The target is a bacterial glyoxalase/bleomycin resistance protein/dioxygenase.

Target sequence: MKRFHIALAVANLDDSIADYSRRLGQPPSAIVPGKYAMWRTDLLNFSINETPAQAGQLRHVGFEDDSAAAYSSSVDVNGLEWELFSAAEQDARIVSTYGKAVRSTPL

Starting nanobody, numbered sequentially along the chain: QVQLVESGGGVVQPGRSLRLSCAASGSISNIIRMGWYRQAPGKQRELVASIIPENGVTNYADSVKGRFTISRDNSKNTMYLQMNSLKPEDTAVYYCYAEVREEEGPFGSGRADYWGQGTQVTVSS

In silico complex, binder last:
């Protein structure tokens, strides 16, 4: 399974969770209160980080791909970072980064 | 965290040249983009030139194309701006700038901007 990944900076996590859940038609797959949220739809891995000074900025893009053996990234000619990772690796990194604050819904 | 220190500003006559330097220290392997901005009195800060360290791609403001050249010395972690054919309208404070990958999110994919203190360039007859 392969999803396109988008990461955005947002001003207020709770307001953004409400807005983006409505637009995407589902609640987040993972939430870290006050810090982070991520949705996995059929085609999209959409994540947000609460960084008010940079709200609305695209941080990076990439692919969630179950065949990826390890996380990797590169910078394109426009300075945009492209990531490659498996869903399992992303889940593990969310837990290792945020610990007990993670709330997730099994997919 | 990245620290940026500019040098090489000064007062010159029109048509002359200057070379600005920006020494970077700290977490310099996390720099995604570096460049120069300038701000004239009463004006907004504007991009002059930028470079992406990973692939060497450069970008220039239209007003400086053909006259200014951005480059890096990877061995010294120093970025340069060669300013040729200087004009009075190039008079400004020039700021070194870096866009840096920060440890934010599960893969460290946050971004932060860092600025130098600025160096004055004055072009007058």

Every structure and outcome here is a computed prediction, and none has been confirmed by experiment.

## Binder positions 33 and 107

In the starting design, our first parent, CDR1 Arg33 hydrogen-bonds to the target's Asn78 backbone, while CDR3 Phe107 nestles among the target's Tyr71, Glu83, Phe85, Gln90 and Arg93. Are Arg33 to Leu and Phe107 to Leu likely to harm binding?

Yes, they are predicted to be harmful, and no reliable complex emerges. Leucine offers neither a hydrogen-bonding tip nor an aromatic face, so either loss could matter.

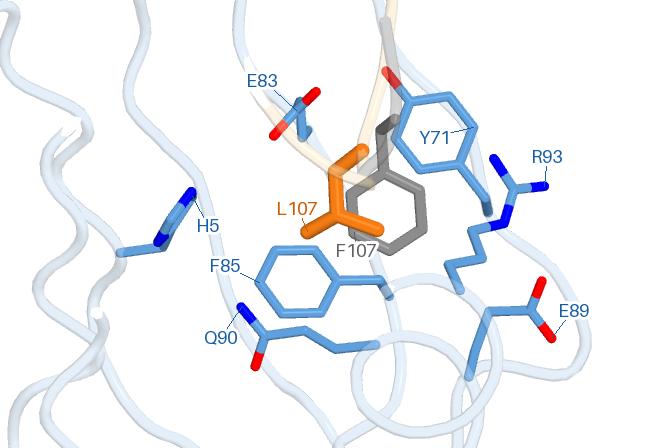
Phe107 to Leu, with the old side chain gray, the new one orange and target residues, including Tyr71, Phe85 and Arg93, blue. Throughout, dashed lines are the polar contacts of just the one model drawn; a bond that most other predictions lack is treated as absent in the text.

## Positions 105 and 111

In CDR3, Gly105's backbone hydrogen-bonds to the target's Tyr98. Arg111 bonds through its backbone to the target's Gln54, and through its side chain to the target's Gly79 backbone. True or false: Gly105 to Gln with Arg111 to Ile would boost affinity.

False; predicted affinity goes down, and the binder's placement becomes uncertain. Glutamine may restrict the loop, while isoleucine cannot supply arginine's side-chain bond.

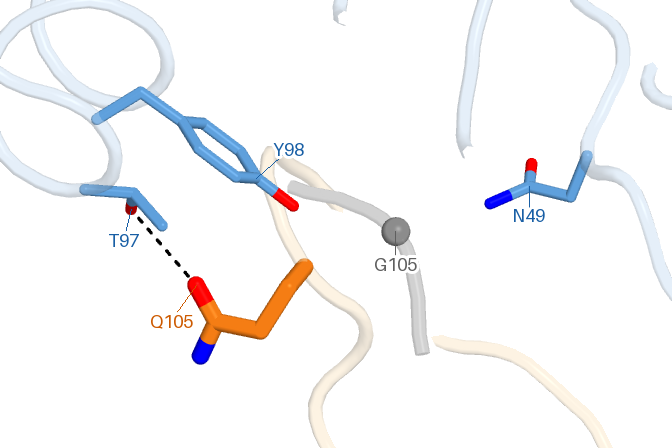
Gly105 to Gln, with the target's Asn49, Thr97 and Tyr98.

## Position 101

CDR3 Arg101 lies against the target's Glu81 and forms a salt bridge with it. Is binding preserved in the Arg101 to Tyr variant?

No, modelled binding is reduced, with no dependable pose. This lone substitution suggests that a neutral ring cannot replace the positive charge facing that carboxylate.

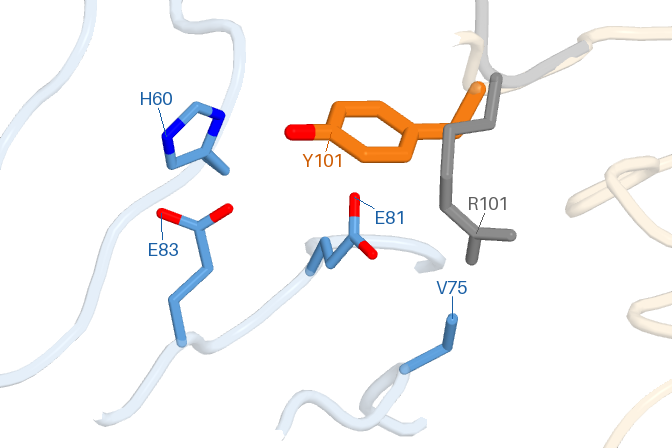
Arg101 to Tyr, overlaid on the parent's pose, with the target's His60, Val75, Glu81 and Glu83.

## Glutamine at 111

The parent's Arg111 links the target's Gln54 and Gly79. Is Arg111 to Gln alone likely to be harmful?

Yes, it is expected to weaken binding, and the docking is unconvincing. Glutamine can donate hydrogen bonds, but it is shorter and uncharged, and may not reach the target's Gly79.

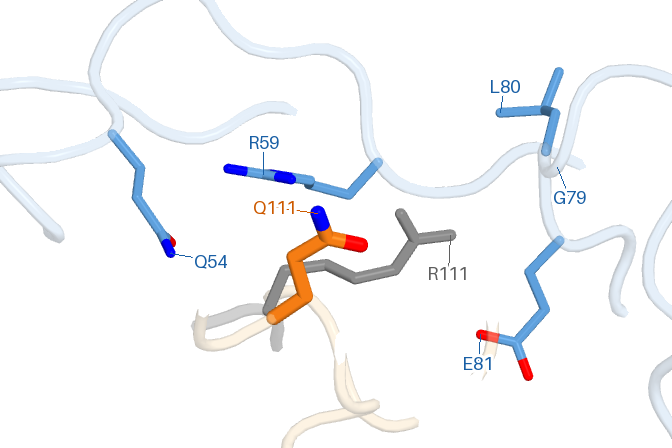
Arg111 to Gln, with the target's Gln54, Gly79 and Glu81.

## Methionine at 111

True or false: Arg111 to Met, at the side chain that bonds to the target's Gly79, would raise affinity.

False; computed affinity falls, again without a trustworthy complex. Methionine mimics arginine's flexible stalk but lacks its charged, hydrogen-donating tip, which appears to be important.

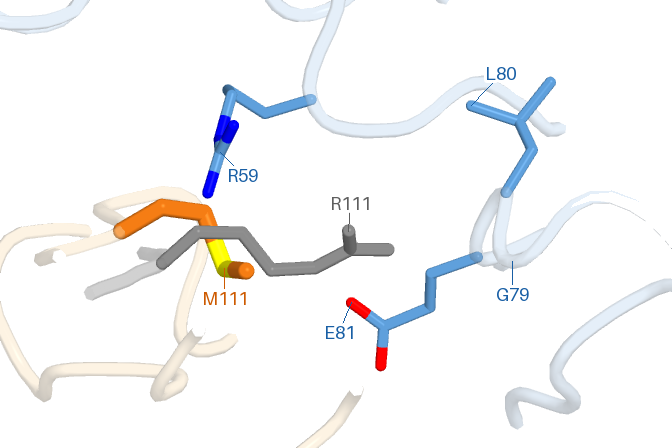
Arg111 to Met, with the target's Arg59, Gly79 and Glu81.

## Positions 52, 109, 112 and 113

CDR2 Ile52 rests on the target's Val77 and Asn78. In CDR3, Ser109 lies against and hydrogen-bonds to the target's His60, Ala112 grazes the target's Gln54, and Asp113 has no lasting contact. Does binding survive Ile52 to Met, Ser109 to Lys, Ala112 to Thr and Asp113 to Glu?

Predicted binding is reduced, and the pose is unresolved. Lysine may be too bulky beside the target's His60, though no substitution can be singled out.

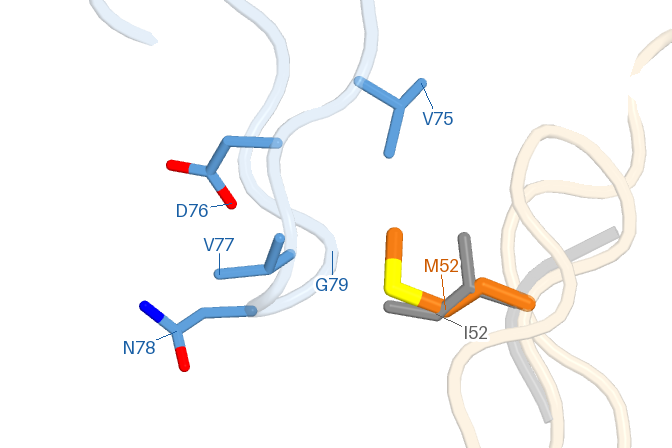
Ile52 to Met, overlaid on the parent's pose, with target residues Val75 through Gly79.

## Positions 32, 104, 109 and 111

CDR1 Ile32 sits against the target's Val75 and Gly79, and CDR3 Glu104 brushes the target's Asn49 and Thr51. Ser109 and Arg111 bond to the target's His60 and Gly79, respectively. Are Ile32 to Pro, Glu104 to Asn, Ser109 to Val and Arg111 to Ser likely to hurt?

Yes, the prediction worsens, and no credible pose forms. Losing Arg111 might suffice, given the single substitutions there, so we learn little about the others.

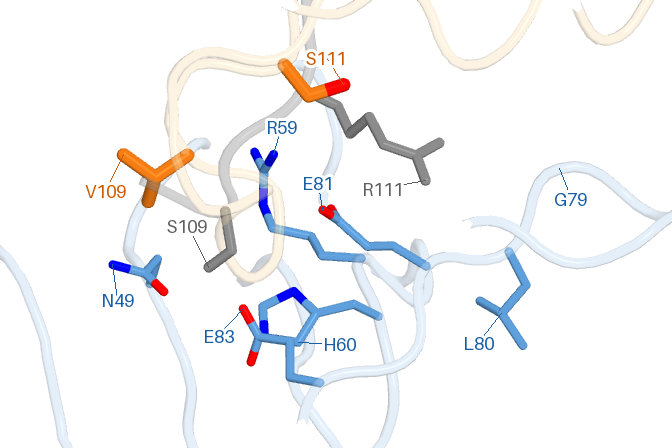
Ser109 to Val and Arg111 to Ser, overlaid on the parent's pose, with the target's Arg59, His60, Gly79 and Glu81.

## Positions 32, 55, 101 and 107

CDR2 Asn55 hydrogen-bonds to the target's Asp76 backbone, while Ile32, Arg101 and Phe107 engage the target's Val75, Glu81 and aromatic pocket, respectively. True or false: Ile32 to Pro, Asn55 to Gln, Arg101 to Pro and Phe107 to Leu would strengthen binding.

False; expected affinity drops, leaving the complex ill-defined. A salt-bridging charge and an aromatic ring vanish together, and the prolines may distort their loops.

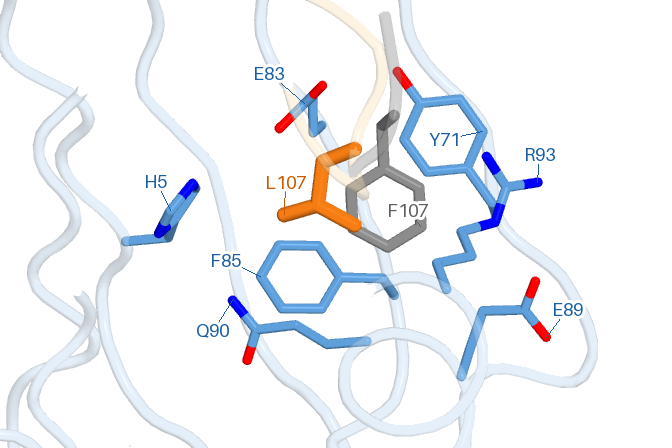
Phe107 to Leu, with the target's Tyr71, Glu83, Phe85 and Arg93.

## Positions 52, 57, 105 and 107

In CDR2, Ile52 and Val57 both lean on the target's Val77. Gly105 bonds to the target's Tyr98, and Phe107 fills the nearby pocket. Is binding preserved with Ile52 to Val, Val57 to Leu, Gly105 to Leu and Phe107 to Met?

No, it is predicted to decline, with no settled pose. All the new side chains are hydrophobic, so shape may matter as much as greasiness.

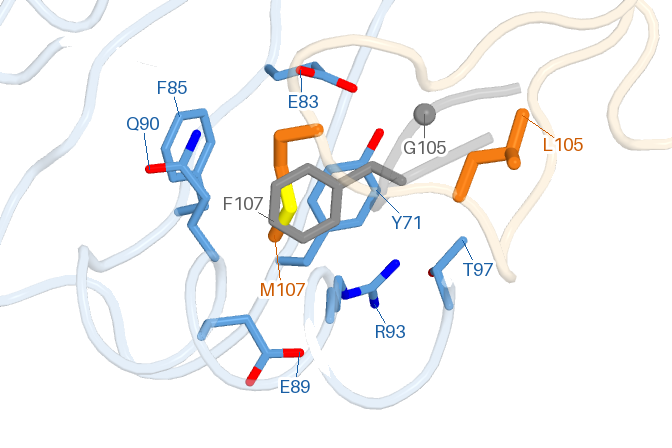
Phe107 to Met and Gly105 to Leu, with the target's Tyr71, Phe85, Arg93 and Thr97.

## Positions 102, 104, 112 and 113

In CDR3, Glu102 and Asp113 make no steady contact. Glu104 skims the target's Asn49 and Thr51, and Ala112 the target's Gln54. Are Glu102 to Met, Glu104 to Asp, Ala112 to Glu and Asp113 to Ile likely to be harmful?

No, they are predicted to be beneficial, and this variant becomes the parent. Asp104 forms a salt bridge with the target's Arg59 and bonds through its backbone to the target's Asn49. Met102 grazes the target's Gln54, which loses its bond from Arg111, while Glu112 and Ile113 stay out of steady contact. The shorter acid plausibly places its charge better, but the credit belongs to the set.

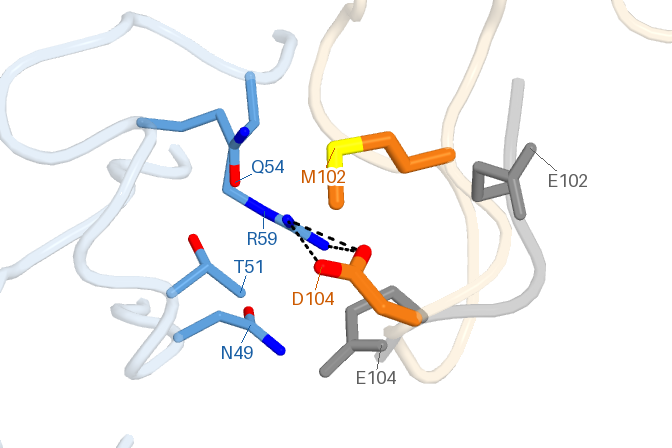
Glu104 to Asp and Glu102 to Met, with the target's Asn49, Thr51, Gln54 and Arg59.

## Positions 52 and 110

Ile52 now rests on the target's Val75 and Val77, and CDR3 Gly110 lightly touches the target's Arg59. True or false: Ile52 to Val with Gly110 to Val would boost affinity.

False; predicted affinity falls sharply, and the placement is unreliable. Shortening Ile52 may loosen its packing, or valine may obstruct a bend that needs Gly110.

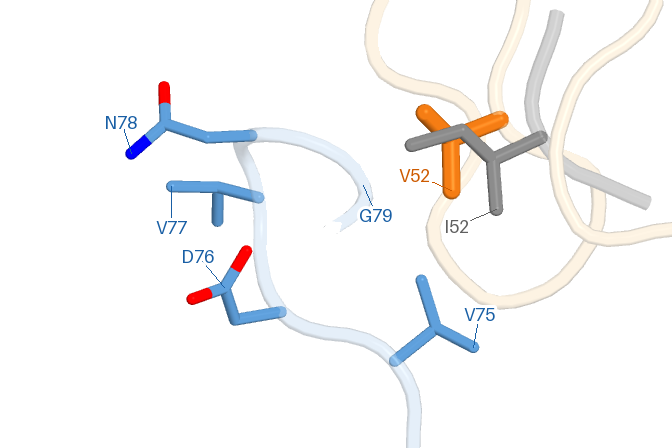
Ile52 to Val, with target residues Val75 through Gly79.

## Positions 53 and 103

Neither CDR2 Pro53 nor CDR3 Glu103 consistently touches the target. Is binding preserved with Pro53 to Ile and Glu103 to Asp?

It is preserved and improved in the prediction, making this the new parent. Neither new residue makes steady contact, so contacts do not explain the gain; altered loop shape is one possibility.

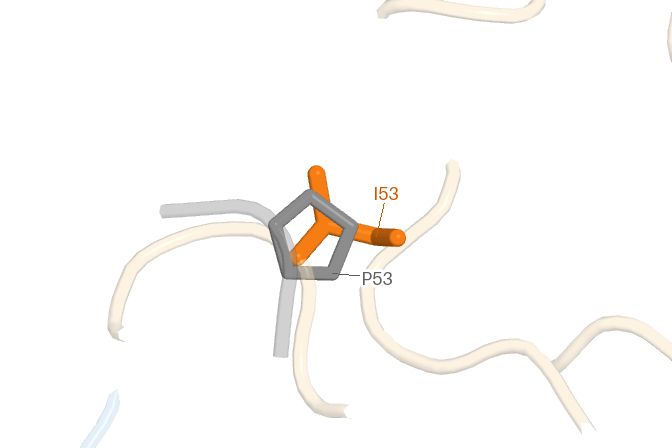
Pro53 to Ile, with no target residue close enough to be drawn.

## Positions 55, 101, 106 and 111

Asn55 bonds to the target's Val75 and Asp76 backbone, Arg101 to its Glu81, and Arg111 to its Gln57 and Gly79. CDR3 Pro106 tucks against the target's Tyr36, Arg93, Ile94 and Tyr98, with a backbone bond to Arg93. Are Asn55 to Arg, Arg101 to Ser, Pro106 to Thr and Arg111 to Val likely to harm binding?

Yes, the predicted harm is large, and no convincing complex remains. Removing both arginines probably contributes, obscuring the effect of the other substitutions.

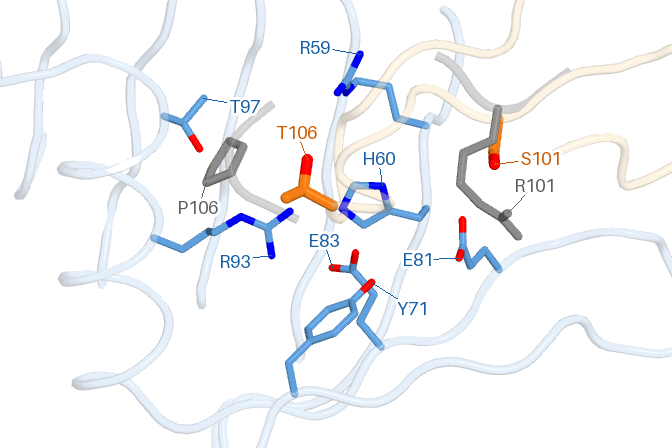
Pro106 to Thr and Arg101 to Ser, overlaid on the parent's pose, with the target's Tyr71, Glu81, Arg93 and Thr97.

## Threonine at 111

Arg111's backbone bonds to the target's Gln57, and its side chain to the target's Gly79. True or false: Arg111 to Thr would increase affinity.

False; computed affinity drops steeply, with the pose in doubt. Like the other replacements here, threonine lacks the combination of reach and a charged hydrogen-bond donor that this site seems to need.

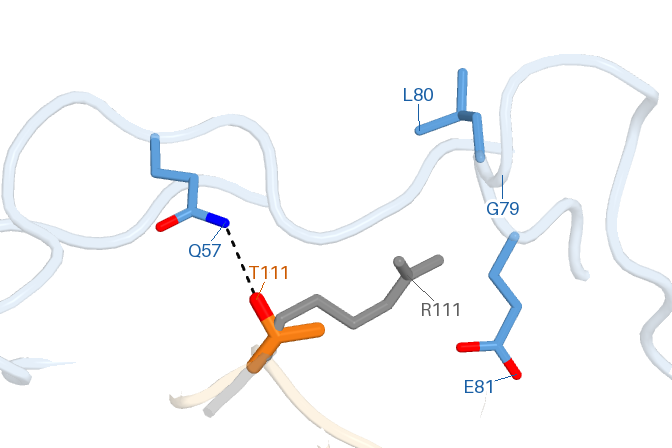
Arg111 to Thr, with the target's Gln57, Gly79 and Glu81.

## Glycine at 109

In this parent, Ser109 only brushes the target's Arg59, His60 and Glu81. Is binding preserved in the Ser109 to Gly variant?

Yes, and modelled binding improves, so the substitution is carried forward. Gly109 still skims the target's Arg59 and His60. Since it gains no contact, the benefit may come from less crowding or a freer backbone.

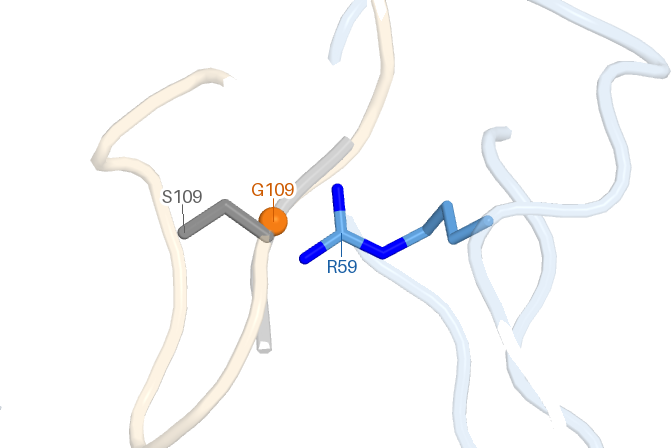
Ser109 to Gly, with the target's Arg59.

## Glutamate at 109

Gly109 sits lightly beside the target's Arg59 and His60. Is Gly109 to Glu likely to be harmful?

Yes, predicted binding is much weaker, and the parent stays. Glu109 presses against both residues and forms a salt bridge with Arg59, but also approaches the target's negatively charged Glu83. Phe107 gains packing on the target's Glu83 and loses it on Glu89, while Met102 and Asp104 lose theirs on the target's Gln54 and Thr51. Repulsion and a displaced loop probably outweigh the new bridge.

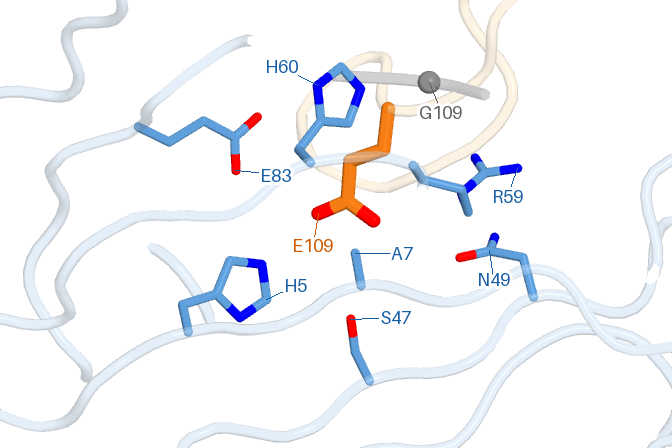
Gly109 to Glu, with target residues including Arg59, His60 and Glu83.

## What the predictions favor

The best design is the Ser109 to Gly variant, which also carries Pro53 to Ile, Glu102 to Met, Glu103 to Asp, Glu104 to Asp, Ala112 to Glu and Asp113 to Ile. It is predicted to bind far better than the start, with a confidently modelled interface.

Final sequence: QVQLVESGGGVVQPGRSLRLSCAASGSISNIIRMGWYRQAPGKQRELVASIIIENGVTNYADSVKGRFTISRDNSKNTMYLQMNSLKPEDTAVYYCYAEVRMDDGPFGGGREIYWGQGTQVTVSS

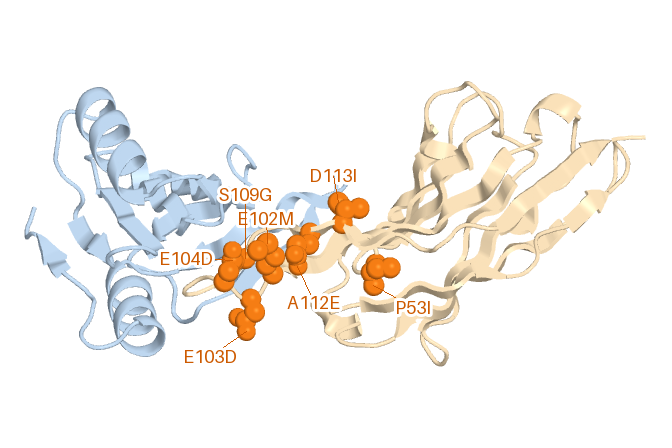
The final complex, with the target pale blue, the binder pale orange and side chains that differ from the start as orange spheres.

Single substitutions give the firmest guidance. The predictions favor the binder's Arg101 facing the target's Glu81, Arg111 reaching the target's Gly79 backbone, and glycine at 109 beside the target's Arg59 and His60.

Other preferences rest on contacts and combined substitutions. In CDR3, the predictions favor Pro106 and aromatic Phe107 against the target's helix around Arg93 and its neighboring aromatic residues, plus a short acid at 104 for the target's Arg59. Hydrophobic Ile32, Ile52 and Val57 cover the target's Val75 and Val77, while polar Arg33, Glu54 and Asn55 bond to the backbone of that same target stretch.

The predictions argue against neutral replacements for Arg101 or Arg111, against bulk or negative charge at 109 and, less certainly, against replacing Phe107, Gly105 or Gly110. All the predicted gains come from positions that, in their parent, touch the target lightly or not at all.